The binder covers a surface of a macro domain-containing protein formed mainly by two helical stretches and an adjoining loop, where nonpolar and aromatic side chains lie beside charged ones. The binder is a 64-residue miniprotein that meets this surface with strands and loops. All structures and binding effects described here are computed, not measured.

Target sequence: MTHVTNMPLDYLSGDPLLTQAHILAFGHNKKGRTETTPLATALLDRYPAALANYARQCRKGRIKSGMLWMWHDAQPILAALVVRDSAVGATRLRNIEAVAMTIARDYLAYDFKSIAIAPLGTTEEWLYIKPVLDHWLADIPIPIIVYENYLPGVAAETS

Starting binder sequence: MERVEVDGKEVEIVKKLDWYDEDGRELDTRSAIVRIDGELYFFSQKYDEKLKKYVKLSLIKIEE

Modelled complex:
């Protein structure tokens, strides 16, 4: 018997907007309010229709903490991960766990072929976010690329 | 010092994360950072209505 060879998550730094993955997943807030980080600004500039529709769904009360919201009219397909309760609020580990569990449970039903996950929180929050993602996603048999740091315009590189 | 039961042992709650709703009631899924033997963990539980108690959802070690 061989030693365990698992498919661990690929942790990279770079620009998730340059991904060749099937799904680009990014964190957002339940209120649908504009976030002011450089990554949030870049996403809004690149996918204004998606973010406008997401905000509309938030105003209609259709967006719940810890859910995935899918937008198929972009390349790559977008997944908004509802991990913050407001634009100024901290990323919630409960919601990170919920979205990770959903991906782990449902990726076959969603027909996900690969996923790039943009940075989901601040550098300080990452200490807590990374182990939760590892726990739920490490053994899933599709490629999952996780960006640790947003580097605008930079092709992804291993840290 | 607040404590919670994890796998039959009372352990220190370092920080409650998502524990209470806006009305002060405990959430269906609640979470905290706990300390076990000097190490930090993300601990989450879900209320099981049949058992009428919280059951473990995850206990995930936090690396420094």
């Amino acid at each position: 018997m061989t030693h365990v060879t698992n498919m661990p998550l690929d942790y990279l730094s770079g620009d998730p907007l340059l991904t060749q993955a099937h799904i680009l997943a990014f964190g957002h807030n339940k209120k649908g309010r504009t976030e002011t980080t450089p990554l949030a600004t870049a996403l809004l500039d690149r996918y204004p229709a998606a973010l406008a529709n997401y905000a509309r769904q938030c105003r209609k009360g259709r967006i719940k903490s810890g859910m995935l919201w899918m937008w198929h009219d972009a390349q790559p397909i977008l997944a908004a991960l509802v991990v913050r309760d407001s634009a100024v609020g901290a990323t919630r580990l409960r919601n990170i766990e919920a979205v990770a569990m959903t991906i782990a449970r449902d990726y076959l039903a969603y027909d996900f072929k690969s996923i790039a996950i943009a940075p989901l929180g601040t550098t300080e929050e990452w200490l807590y976010i990374k182990p939760v993602l590892d726990h739920w996603l490490a053994d899933i048999p599709i490629p999952i690329i996780v960006y640790e740091n947003y580097l605008p315009g930079v092709a992804a590189e291993t840290s | 010092m607040e404590r919670v039961e994890v796998d039959g042992k009372e352990v220190e709650i370092v920080k409650k994360l998502d524990w209470y709703d806006e009305d002060g009631r405990e959430l269906d899924t609640r979470s905290a950072i706990v300390r076990i033997d000097g190490e930090l963990y993300f601990f989450s539980q879900k209320y099981d209505e049949k058992l009428k108690k919280y059951v473990k959802l995850s206990l995930i070690k936090i690396e420094e």

Each round alters the best design so far, called the baseline, and is judged against it. All changes are made in the binder.

Round 1 makes K15Q, at a loop lysine with no persistent target contact. The change is predicted to be neutral and is not kept. The glutamine also finds no steady partner, which probably explains why removing the charge matters little.

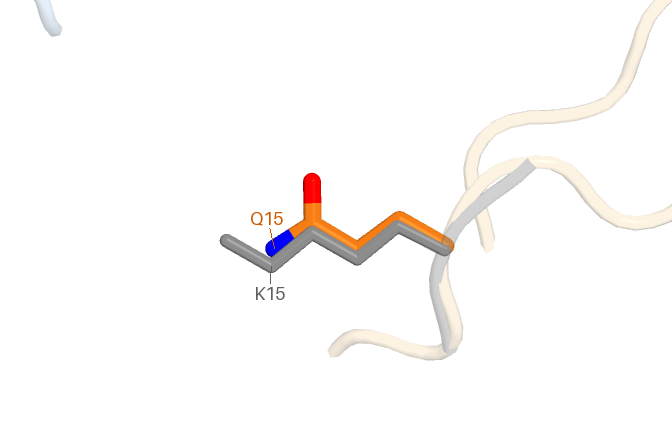
Binder change K15Q, with the old side chain gray and the new one orange; target residues, blue in the close-ups, are too distant to appear here. Dashes in these pictures mark polar contacts in a single prediction; only those that persist from model to model count as bonds in the text.

Round 2 tests F42V in strand 4, where the phenylalanine rests against target L93, E97 and V132. This is expected to reduce affinity greatly, and F42 stays. The valine touches target L93 and Y128 but neither E97 nor V132, and binder I62 loses target Y128. A small branched side chain probably cannot fill the ring's space, and gains elsewhere, including a salt bridge from binder K15 to target E124, do not appear to compensate.

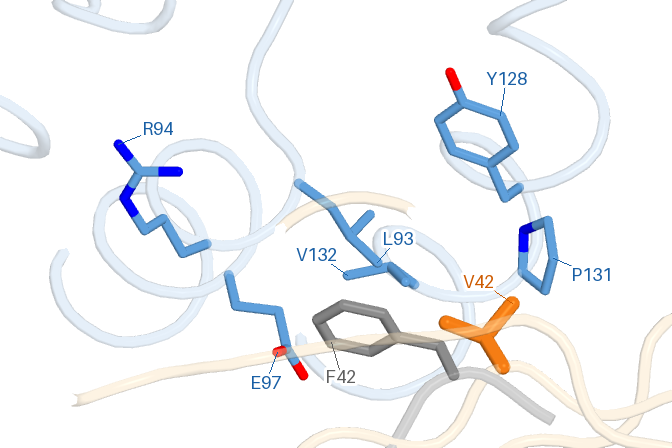
Binder change F42V with target L93, R94, E97, Y128, P131 and V132.

In round 3, D18Y replaces a loop aspartate that forms salt bridges with target R92 and R94 and also lies against R94. The prediction is strongly deleterious, so the baseline stands. The variant cannot be placed reliably on the target, leaving its contacts unknown. A plausible cause is the loss of a negative charge that complements the arginines.

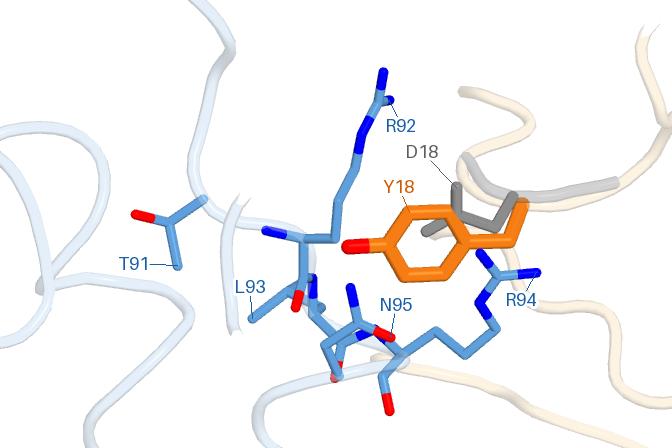
Binder change D18Y, overlaid on the baseline pose, with target T91, R92, L93, R94 and N95.

Round 4 combines D18A, F42W and E64M. In the baseline, D18 pairs with target R92 and R94, F42 contacts target L93, E97 and V132, and the terminal E64 grazes target L127. A large reduction in affinity is expected, and the set is discarded. No dependable binding arrangement emerges. Loss of the aspartate's charge or crowding by tryptophan could contribute, but the individual effects cannot be separated.

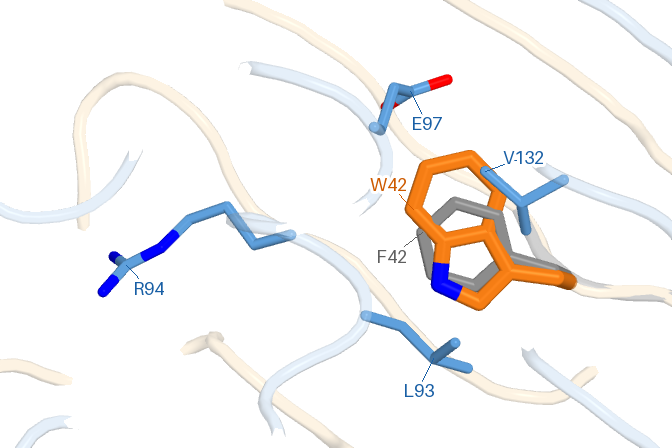
Binder change F42W, overlaid on the baseline pose, with target L93, R94, E97 and V132.

Round 5 introduces L57Y in strand 5, where leucine lies against target M101. It is predicted to be highly deleterious and is dropped. The modelled complex is too uncertain to assign contacts, although a larger, rigid ring with a polar tip may fit poorly beside the methionine.

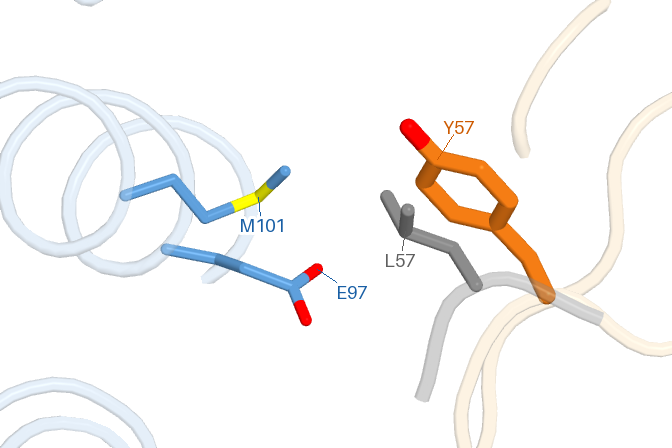
Binder change L57Y with target E97 and M101.

Round 6 makes L27V, at a loop leucine that only brushes target R94. The change is expected to enhance affinity and enters the baseline. The valine settles against R94, binder D18 gains hydrogen bonds to the backbone of target L93 and R94, and binder L17 reaches target Y128. Meanwhile, D18 loses its salt bridge to target R92, and binder F42 loses target L93 and E97. The shorter, branched side chain may let the loop sit more snugly around R94.

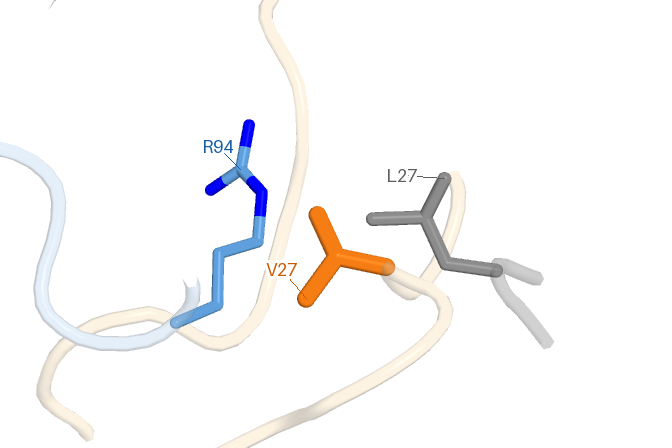
Binder change L27V with target R94.

In round 7, S31H replaces a strand 3 serine in marginal contact with target L93. The result is predicted to be beneficial, so the baseline now carries V27 and H31. The histidine lies against target L93, R94 and E97 and hydrogen-bonds to E97, suggesting that a polar ring usefully fills space in this pose. Binder K15 gains a hydrogen bond to target Y128, binder I33 leaves that tyrosine, and binder F42 exchanges target V132 for Y128 and P131.

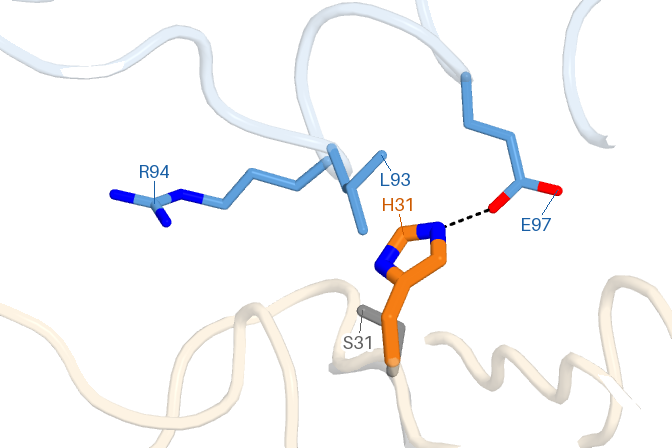
Binder change S31H with target L93, R94 and E97.

Round 8 applies V27L, restoring leucine where the loop valine rests on target R94. Affinity is expected to fall sharply, and V27 is retained. Leucine still contacts R94, and binder D18 even recovers its salt bridge to target R92, so the contacts do not explain the loss. The result nevertheless agrees with round 6 in favoring valine.

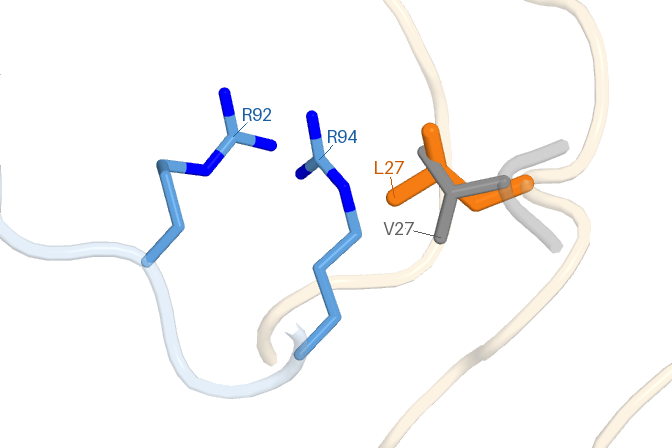
Binder change V27L with target R92 and R94.

Round 9 revisits K15Q, now that the loop lysine hydrogen-bonds to target Y128. Little change in affinity is expected, and K15 remains. The glutamine keeps only a glancing contact with Y128, which suggests that the hydrogen bond contributes little.

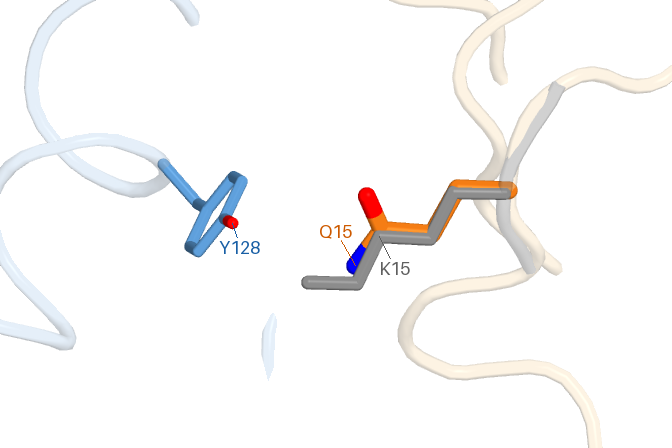
Binder change K15Q with target Y128.

Round 10 brings together L17P, D23N and H31S. Loop residue L17 contacts target L93 and Y128, loop residue D23 has no steady partner, and H31 in strand 3 lies against target L93, R94 and E97, hydrogen-bonding to E97. The combination is predicted to be beneficial and becomes the baseline.

Neither P17 nor N23 holds a lasting target contact, and S31 only skims target R94. The binder shifts, bringing its K15 and I33 against target Y128 and its E22 near the like charge of target D85. Binder D18 loses its hydrogen bonds to the target backbone, and binder T29 leaves target R94. Proline may stiffen the loop in a useful shape, but the contacts offer no clear explanation and no single change can be credited. Nor does the round show that serine alone is preferable to histidine.

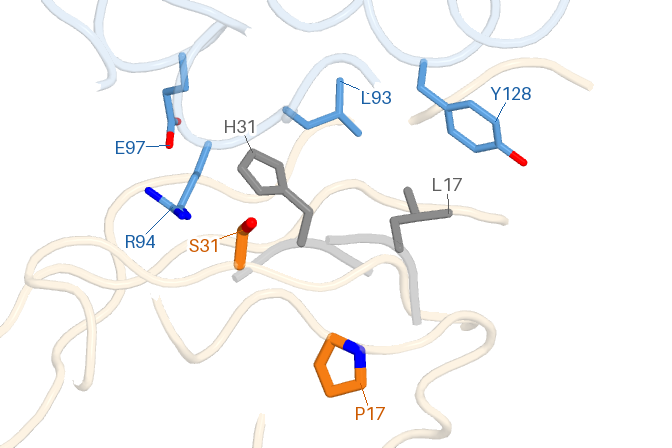
Binder changes H31S and L17P with target L93, R94, E97 and Y128.

Round 11 tests Y20K, at a loop tyrosine that lightly touches target R94. The predicted effect is neutral, leaving the baseline unchanged. The lysine only grazes target R92 and R94, perhaps staying too peripheral for its positive charge to be costly.

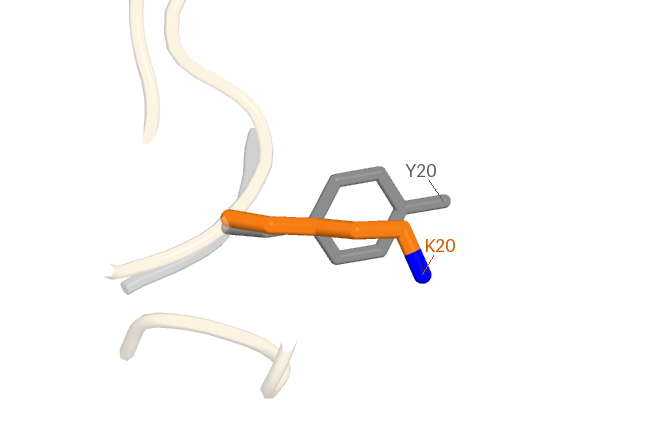
Binder change Y20K, with no target residue near enough to be drawn.

Round 12 combines D18V, I33F and F42E. In this baseline, D18 forms salt bridges with target R92 and R94, I33 in strand 3 rests on target Y128, and F42 again contacts target L93, E97 and V132. Together the changes are expected to reduce affinity severely, and none is kept. The variant has no trustworthy placement on the target. Removing the charge beside the arginines and adding a carboxylate near E97 and nonpolar side chains are both plausible liabilities, though neither is isolated here.

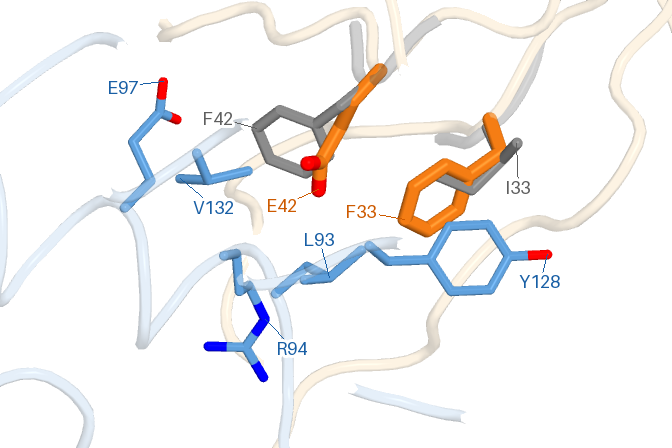
Binder changes F42E and I33F, overlaid on the baseline pose, with target L93, R94, E97, Y128 and V132.

In round 13, L57M replaces the strand 5 leucine, which now touches target E97 as well as M101. Affinity is expected to stay about the same, and L57 is retained. Methionine preserves these contacts, while binder I33 gains target L93. Taken with round 5, this suggests that the site accepts a flexible nonpolar chain of similar size more readily than tyrosine.

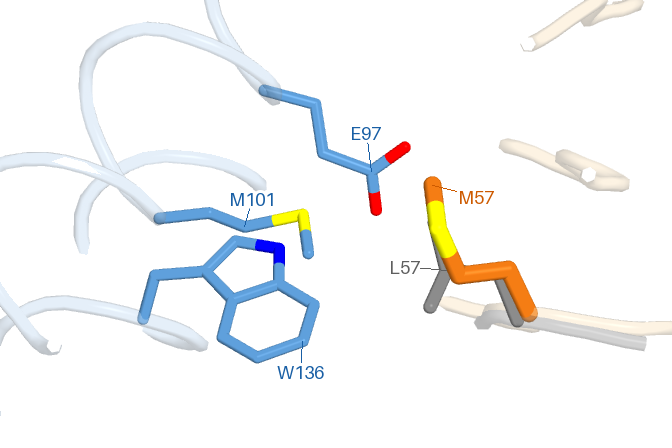
Binder change L57M with target E97, M101 and W136.

Round 14 makes D18L, at the loop aspartate paired with target R92 and R94. The change is predicted to be strongly deleterious and is rejected. The salt bridges disappear, leaving a hydrogen bond from the leucine's backbone to R94, and binder E22 is no longer close to target D85. Because leucine is branched like aspartate but uncharged, the result points, as D18Y does, to the value of the carboxylate.

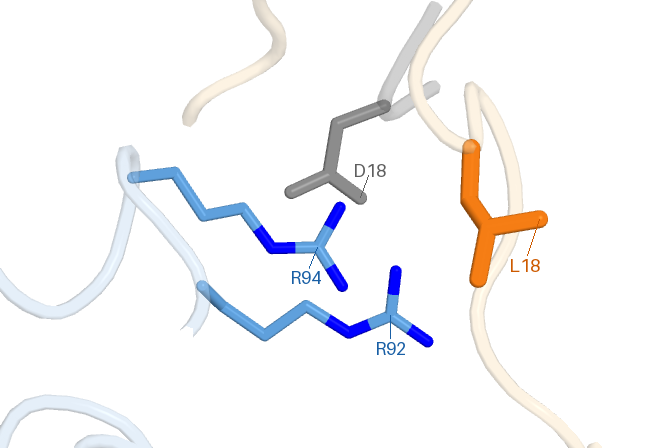
Binder change D18L with target R92 and R94.

Round 15 introduces D18E, I33M and F42M. The aspartate pairs with target R92 and R94, the isoleucine contacts target Y128, and the phenylalanine covers target L93, E97 and V132. Much weaker binding is predicted, so the baseline holds.

E18 lies against target R92 and L93 and hydrogen-bonds to the backbone of L93 and R94, but forms no salt bridge. M33 touches target L93 instead of Y128, M42 keeps the phenylalanine's partners, and binder L57 loses target E97. Glutamate may be too long to position its charge well, and methionine may pack less firmly than a ring, but the blame cannot be apportioned.

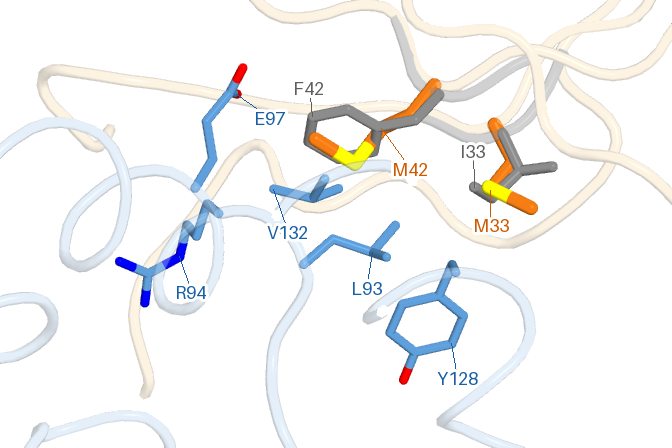
Binder changes F42M and I33M with target L93, R94, E97, Y128 and V132.

Round 16 tests D21P, F42L and I60P. Loop residue D21 brushes target R94, F42 contacts target L93, E97 and V132, and I60 in strand 5 nestles against target P131, V132 and H135. The set is expected to reduce affinity greatly and is not adopted.

P21 has no steady partner, L42 keeps only L93, and P60 loses V132. Binder S58 loses its hydrogen bond to target E97, while binder L57 and I62 leave target E97 and Y128, respectively. New loop contacts with target L93 and R94 appear insufficient to compensate. Proline lacks a backbone amide hydrogen and may distort strand 5, and the smaller leucine may underfill its site, although neither change is tested alone.

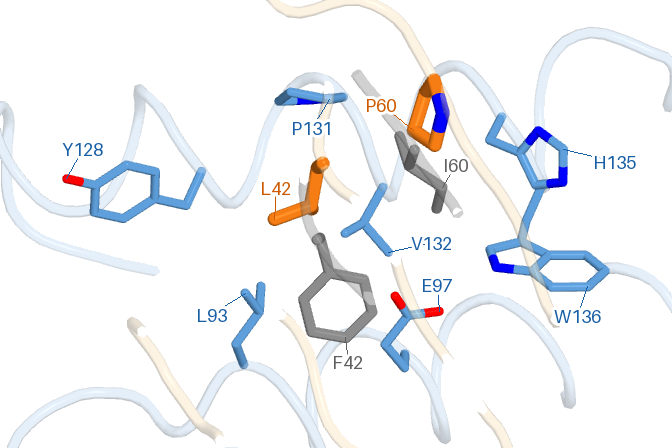
Binder changes I60P and F42L with target L93, E97, Y128, P131, V132, H135 and W136.

Round 17 makes Y20F, removing the hydroxyl from the loop tyrosine that skims target R94. This is predicted to be neutral, and Y20 stays. Phenylalanine makes the same marginal contact, consistent with a peripheral position that also tolerates lysine.

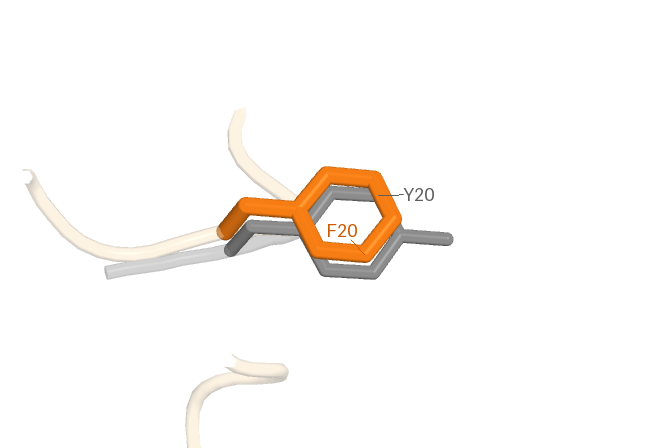
Binder change Y20F, with no target residue within drawing range.

The best design overall is the baseline established in round 10. It differs from the start by L17P, D23N and L27V, with position 31 returned to serine, and is predicted to bind far better than the starting binder.

Final binder sequence: MERVEVDGKEVEIVKKPDWYDENGREVDTRSAIVRIDGELYFFSQKYDEKLKKYVKLSLIKIEE

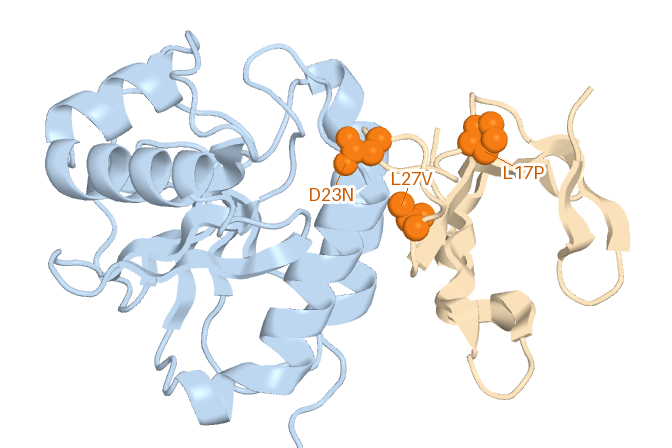
The whole final complex, with the target pale blue, the binder pale orange and the side chains that differ from the start as orange spheres.

Against this target, the predictions favor a charged anchor beside a well-filled nonpolar patch. The anchor is aspartate at binder position 18, paired with target R92 and R94, with valine preferred over leucine at position 27 against R94. Phenylalanine is favored at position 42, spanning target L93, E97 and V132, and leucine or methionine at position 57 against target M101. The best model also places binder I60 on target P131, V132 and H135, gathers binder K15, I33 and I62 around target Y128, and hydrogen-bonds binder S44 and S58 to target E97, although these isoleucines and serines are not tested individually. Histidine at position 31 is favored in one background but is not required, and P17 and N23 are supported only as part of a combination.

The predictions disfavor uncharged replacements for D18, valine at position 42 and tyrosine at position 57. Combined changes give less direct warnings against glutamate at position 18, other replacements for F42 and proline in strand 5. Binder positions 15 and 20 tolerate the alternatives tried, with no expected gain in affinity.